# Worked Problems in Fitting a Nanobody to a Bacterial Phosphatase

The target is a protein-tyrosine-phosphatase from Chlorobiaceae, a member of an enzyme class that removes phosphate from tyrosine; the sequence shown may be one domain of it. The binder is a nanobody of 118 residues, and both chains are numbered sequentially.

Target sequence: MCVKTTEGRCTVCIHVMFICYENICRSPMAEGIFASLLRRHGLLEYFEVSSAGTVAYQEGSTPDERAIASAVRFGVDISSFRASGLDGDDLQLCDWIFVMDHENHRDVSRLLRPEHADKLYLVMDFVDGCAGQEITDPYYGSADGFDRVARDLFMASEQILLRMFDYYPDLALQAEPFETFQRQERSGD

Starting nanobody: QVQLVESGGGLVQPGGSLRLSCVDSRSTSSPLLMNWYRQAPGKERELVAALIRSGKAAYADSVKGRFTISRDNAKNTVYLQMRDLKPEDTAVYYCNLIYSLFGGDSPWGQGTQVTVSS

The site is mostly helical. One part includes the target's I33, S36, L37, R40 and H41. Another runs from F154 through E158, L161, L162, F165 and D166 to P169, A172 and L173, with A175, P177 and F178 nearby. It therefore mixes greasy surface with charged residues.

The nanobody meets it with all three of its variable loops, the CDRs. In CDR3, L101 and F102 lie against the helices. In CDR1, L33 reaches F165. In CDR2, I52, S54, K56 and A58 cover the stretch from L162 to L173. Framework residues Y37, L47 and W108 add contacts at the edge.

Structures and outcomes here are both computed: the verdicts rest on scoring predicted complexes, not on laboratory measurement. Each candidate is compared with the incumbent, the best design so far.

## F102->G

Q: F102, in the binder's CDR3, packs against the target's L37, F154, S157 and E158, and its backbone hydrogen-bonds to R40. What happens when the edit F102->G removes the side chain?

A: The modelled interaction gets much weaker, and the incumbent stays. The prediction gives no reliable placement for G102, so its new contacts cannot be read. A likely reason is that glycine has no side chain with which to replace the ring's packing.

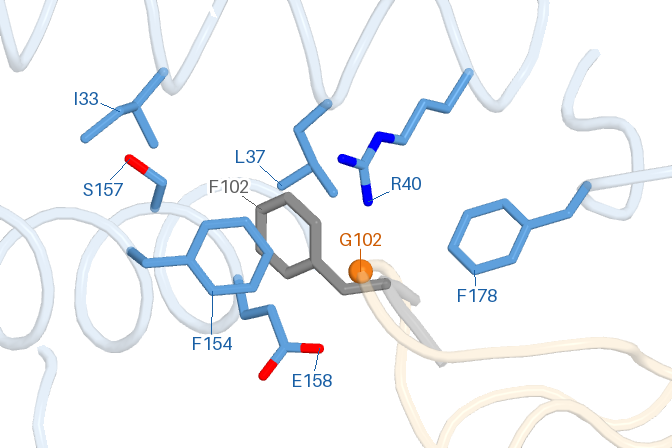
F102->G in close-up, with the old side chain gray, the new residue orange and target residues including L37, R40, F154 and E158 blue. Here and below, any dashes link polar atoms that lie close in one sampled model; the text goes by what most predictions agree on, which may be fewer bonds.

## A58->L

Q: A58, in CDR2, is a small residue resting on the target's P169 and L173. Does the larger, greasier leucine of A58->L improve the fit?

A: This edit is expected to reduce affinity sharply, so the incumbent is kept. L58 touches P169, A172 and L173, more than alanine did, but the whole pose shifts. K56 loses its hydrogen bond to the backbone of D166 and D105 loses its packing on F178, while W108 gains contact with F181. Leucine's extra bulk is probably hard to accommodate here.

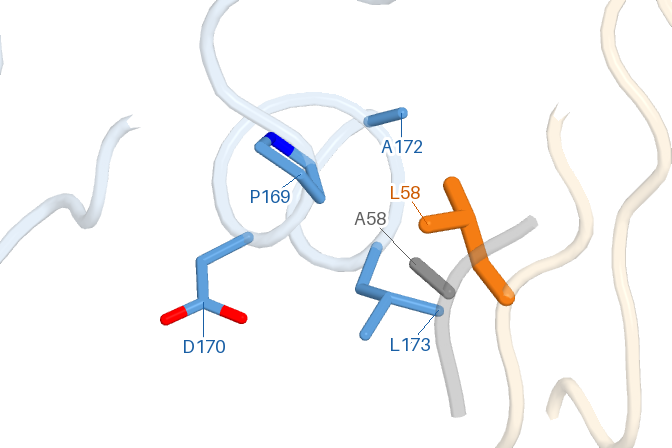
A58->L in close-up, with the target's P169, D170, A172 and L173.

## S54->N

Q: S54, in CDR2, hydrogen-bonds to the target's D166. Asparagine is also polar and uncharged, but larger. Can S54->N do the same job?

A: The candidate falls far behind the unchanged incumbent, with a much weaker modelled interaction. Yet N54 still hydrogen-bonds to D166, and the binder's L101 even gains contact with L162. The contacts do not explain the loss; asparagine's larger size may be a factor.

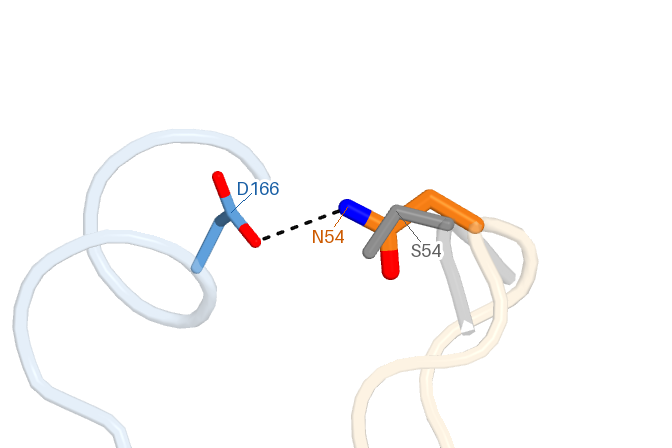
S54->N in close-up, with the target's D166.

## K56->D

Q: K56, in CDR2, uses its side chain to hydrogen-bond to the backbone of the target's D166, and also packs on P169. What does K56->D do by swapping a positive charge for a negative one?

A: Affinity is expected to drop heavily, and the incumbent carries on. No trustworthy position emerges for D56, so its contacts remain unknown. Charge offers a plausible reason: lysine suits the neighbourhood of acidic D166, whereas aspartate would be repelled by it.

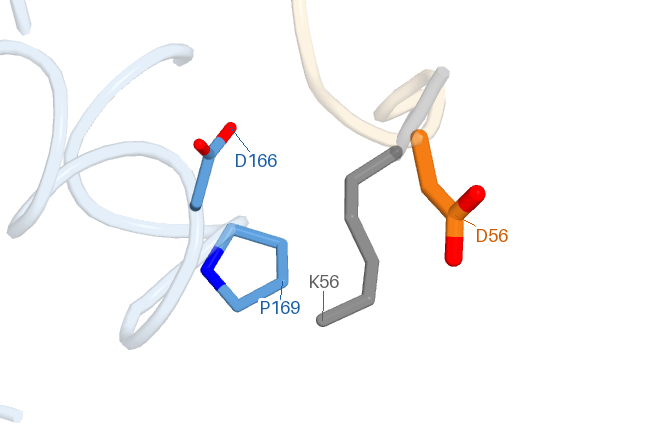
K56->D in close-up, with the target's D166 and P169.

## L33->P

Q: L33, in CDR1, packs on the target's F165. Proline is also nonpolar, but its ring restricts the backbone. Is L33->P a fair exchange?

A: No. The modelled interaction becomes far weaker, and the incumbent remains in place. The model is too unsure of P33 for any contact to be described. Proline's rigidity may disturb the loop, though this cannot be confirmed from the prediction.

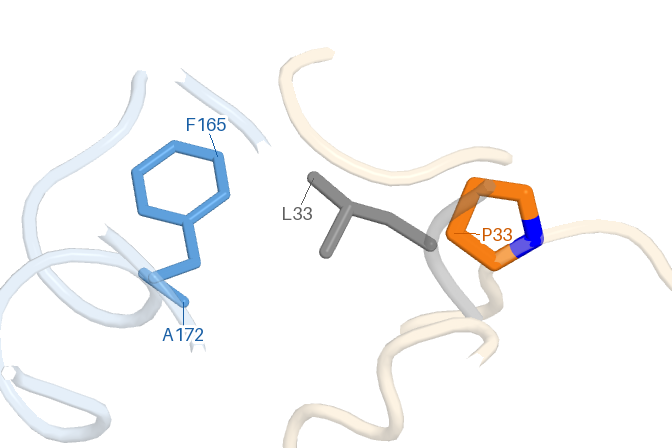
L33->P in close-up, the variant laid onto the earlier design's pose, with the target's F165 and A172.

## L101->Y

Q: L101, in CDR3, packs on the target's H41, E158 and L161, while its backbone hydrogen-bonds to H41 and E158. What follows when L101->Y brings in a larger aromatic ring carrying a hydroxyl?

A: A large reduction in affinity is expected, so this candidate is set aside too. Where Y101 would sit is left unresolved, and no replacement contacts can be named. One possibility is that the polar hydroxyl is poorly suited to a largely greasy contact.

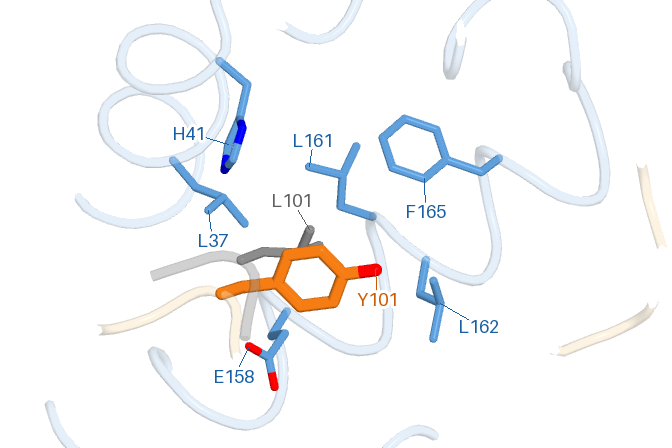
L101->Y in close-up, the variant laid onto the earlier design's pose, with target residues including H41, E158, L161 and F165.

## L33->V

Q: Back at L33, which packs on the target's F165, the edit L33->V keeps a greasy side chain but shortens it. Does the difference matter?

A: Hardly: the modelled interaction is essentially unchanged, and without a gain the incumbent stays. V33 still packs on F165. Elsewhere, K56 loses its hydrogen bond to the backbone of D166 and D105 its contact with F178, with no net penalty. Valine is probably greasy enough to serve in leucine's place.

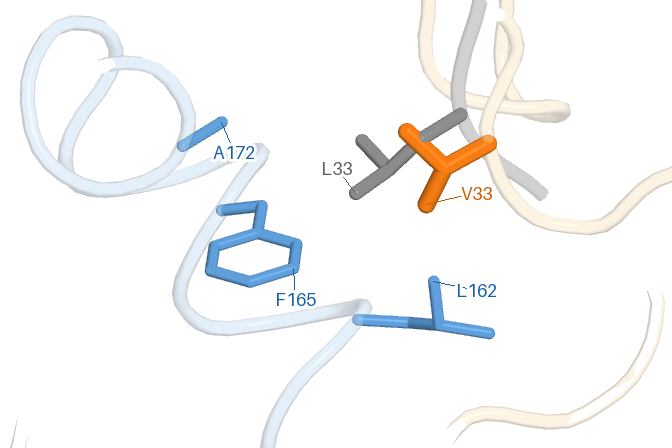
L33->V in close-up, with the target's L162, F165 and A172.

## A58->G

Q: A58 rests on the target's P169 and L173. If leucine is too much here, is A58->G, which trims the residue to almost nothing, a better choice?

A: The modelled interaction again gets much weaker, leaving the incumbent as it was. G58 keeps only a marginal contact with L173 and none with P169. D105 also loses F178, although L101 gains L162. Glycine probably gives up the small greasy contact that alanine's methyl group supplies.

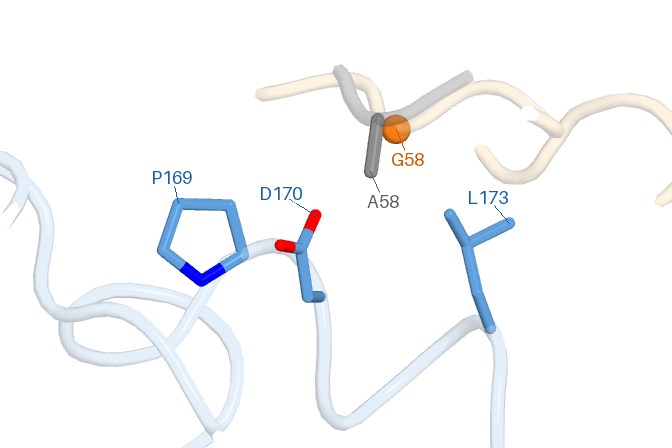
A58->G in close-up, with the target's P169, D170 and L173.

## F102->W

Q: F102 packs on the target's L37, F154, S157 and E158, with a backbone hydrogen bond to R40. F102->W offers a larger aromatic side chain that can also hydrogen-bond. How does it fare?

A: The modelled interaction gets far stronger, and this candidate becomes the incumbent. W102 packs on I33, S36, L37, R40 and F154, and its side chain hydrogen-bonds to the backbone of F154. The backbone bond to R40 is no longer seen, while L101 gains contact with F165. Tryptophan's broad ring and added polar group are the likely advantage.

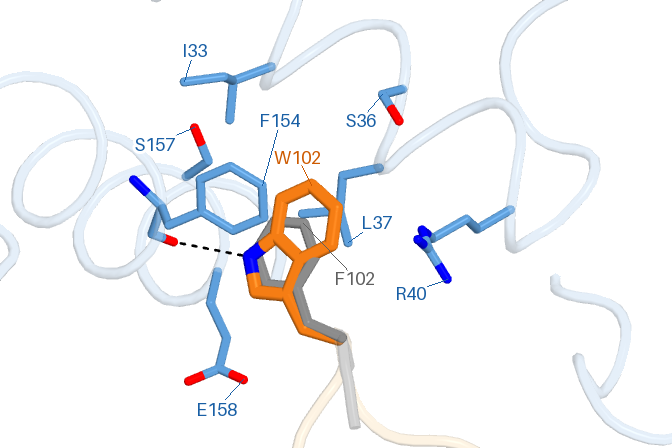
F102->W in close-up, with target residues including I33, L37, R40 and F154.

## I52->V

Q: In the new incumbent, I52 of CDR2 packs on the target's L162, F165, P169 and A172. Can the slightly smaller valine of I52->V hold this ground?

A: It draws level, with no meaningful change in predicted affinity, so the incumbent is retained. V52 keeps only F165. The binder's A50 picks up A172, but L33 loses F165. Valine's similar greasy, branched character may be why the smaller contact area costs so little.

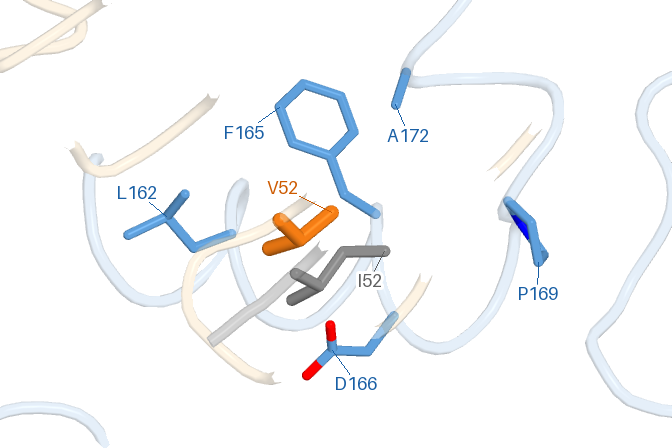
I52->V in close-up, with the target's L162, F165, D166, P169 and A172.

## L101->F

Q: Beside W102, L101 packs on the target's H41, E158, L161 and F165, and its backbone hydrogen-bonds to H41 and E158. L101->F adds an aromatic ring without a hydroxyl. What is the result?

A: The edit is expected to enhance affinity, a clear gain, and the candidate becomes the incumbent. F101 keeps every one of those contacts and adds L162. Around it, W102 gains a hydrogen bond to S157 and packing on E158, and the backbone of G103 bonds to R40; L33 loses F165. A larger, wholly greasy side chain probably suits this surface.

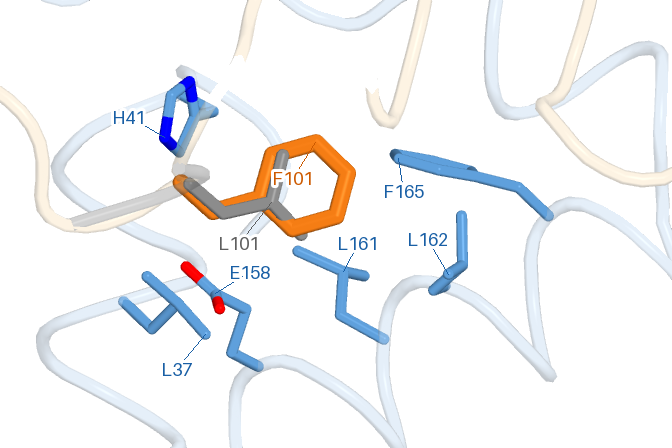
L101->F in close-up, with target residues including H41, E158, L161, L162 and F165.

## I52->E

Q: I52 now packs on the target's F165, P169 and A172. What does I52->E do by placing a negative charge there?

A: It weakens the modelled interaction severely, and the incumbent holds. E52 still packs on F165 and its side chain hydrogen-bonds to the backbone of D166, but its charge lies close to D166's own negative charge. That repulsion, with the loss of a greasy side chain, is the probable cause.

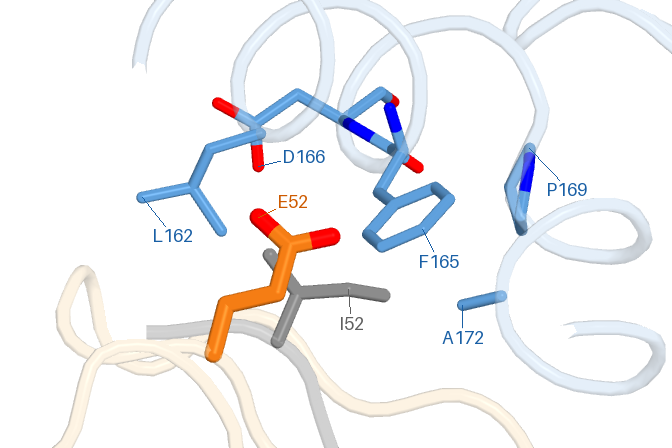
I52->E in close-up, with the target's L162, F165, D166, P169 and A172.

## L33->Y

Q: In this incumbent, L33 makes only slight contact with the target's F165, A172 and A175. Does L33->Y, with its larger aromatic ring, make better use of the position?

A: Predicted affinity falls a long way, and the incumbent is not replaced. Y33 packs on F165 and A172, so the visible contacts look firmer, not poorer, and do not account for the result. The side chain's bulk or its polar hydroxyl may carry a cost.

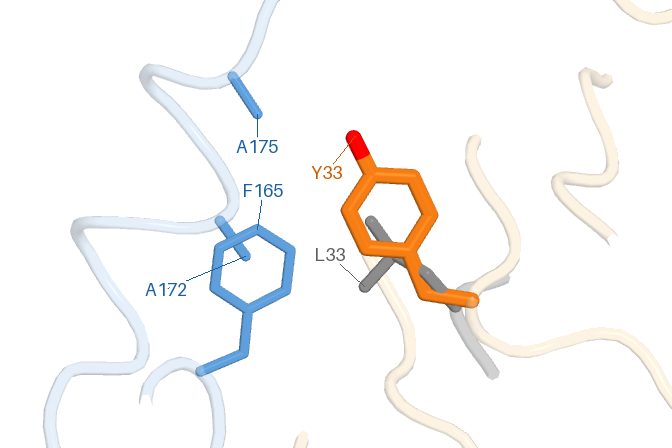
L33->Y in close-up, with the target's F165, A172 and A175.

## I52->V, beside F101

Q: I52 packs on the target's F165, P169 and A172. With F101 now in place, does I52->V behave differently from before?

A: It makes no real difference this time either; the two designs are predicted to bind about equally well, and the incumbent stays. V52 packs on F165 but not on P169 or A172. As before, a smaller branched, greasy side chain seems to be tolerated.

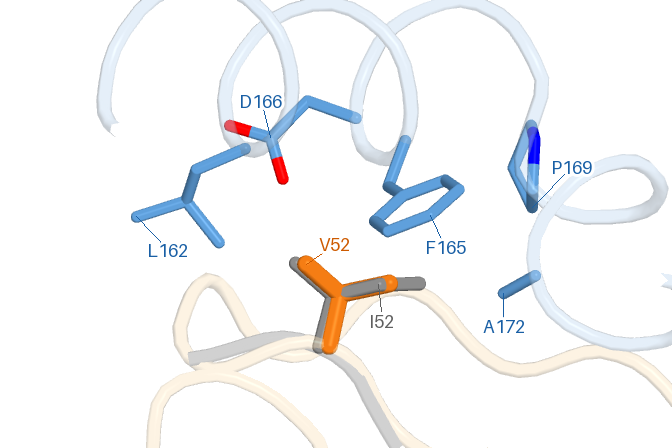
I52->V in close-up beside F101, with the target's L162, F165, D166, P169 and A172.

## I52->L

Q: I52 packs on the target's F165, P169 and A172. Leucine has the same atoms as isoleucine, branched at a different point. Is I52->L neutral?

A: Not quite: the modelled interaction gets weaker, a plain loss though not a drastic one, and the incumbent is kept. L52 packs on F165 and D166 but misses P169 and A172. Since valine loses those two without penalty, their absence alone is not a sufficient explanation; the changed branching may matter.

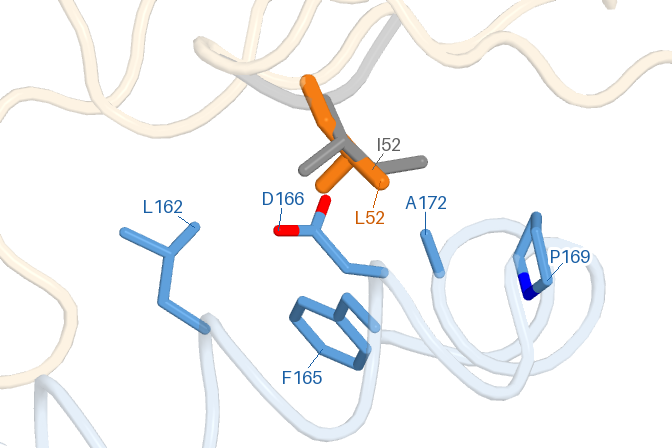
I52->L in close-up, with the target's L162, F165, D166, P169 and A172.

## The best design

The best design overall carries F102->W/L101->F, and its modelled interaction is far stronger than that of the starting nanobody.

Final nanobody: QVQLVESGGGLVQPGGSLRLSCVDSRSTSSPLLMNWYRQAPGKERELVAALIRSGKAAYADSVKGRFTISRDNAKNTVYLQMRDLKPEDTAVYYCNLIYSFWGGDSPWGQGTQVTVSS

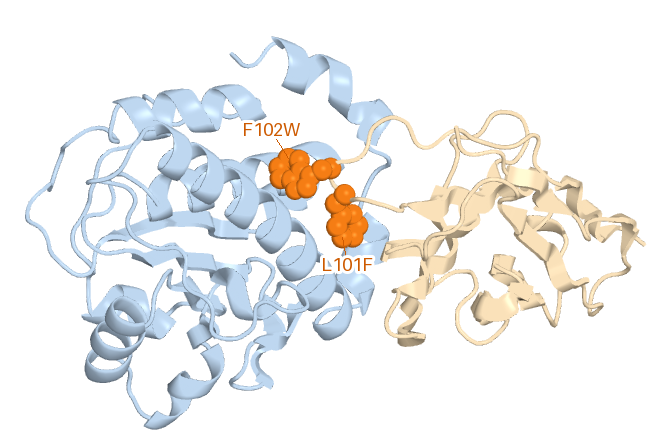
The whole final complex, with the target pale blue, the binder pale orange and the side chains that differ from the start shown as orange spheres.

## What this target wants from a binder

The predictions favor a CDR3 with large aromatic side chains at its centre. Position 102 wants tryptophan, set among I33, L37, R40 and F154; glycine is to be avoided. Position 101 favors phenylalanine against H41, E158, L161, L162 and F165. Tyrosine fares badly there, though it was tried beside F102 and phenylalanine beside W102, so the comparison is not a clean one.

CDR2 calls for closer matching. Position 52 suits isoleucine or valine, while leucine is worse and glutamate, near D166, much worse. Position 58 favors alanine over both glycine and leucine. Lysine at 56 suits the acidic surroundings of D166, and aspartate does not. Serine at 54 is preferred to asparagine, for reasons the contacts leave open.

In CDR1, position 33 accepts leucine or valine, but proline and tyrosine are best avoided. Overall, the predictions favor broad aromatic packing in CDR3, modest greasy side chains at 33, 52 and 58, and no added negative charge near D166. A new contact is not enough by itself: several candidates keep or gain contacts and are still predicted to bind less well.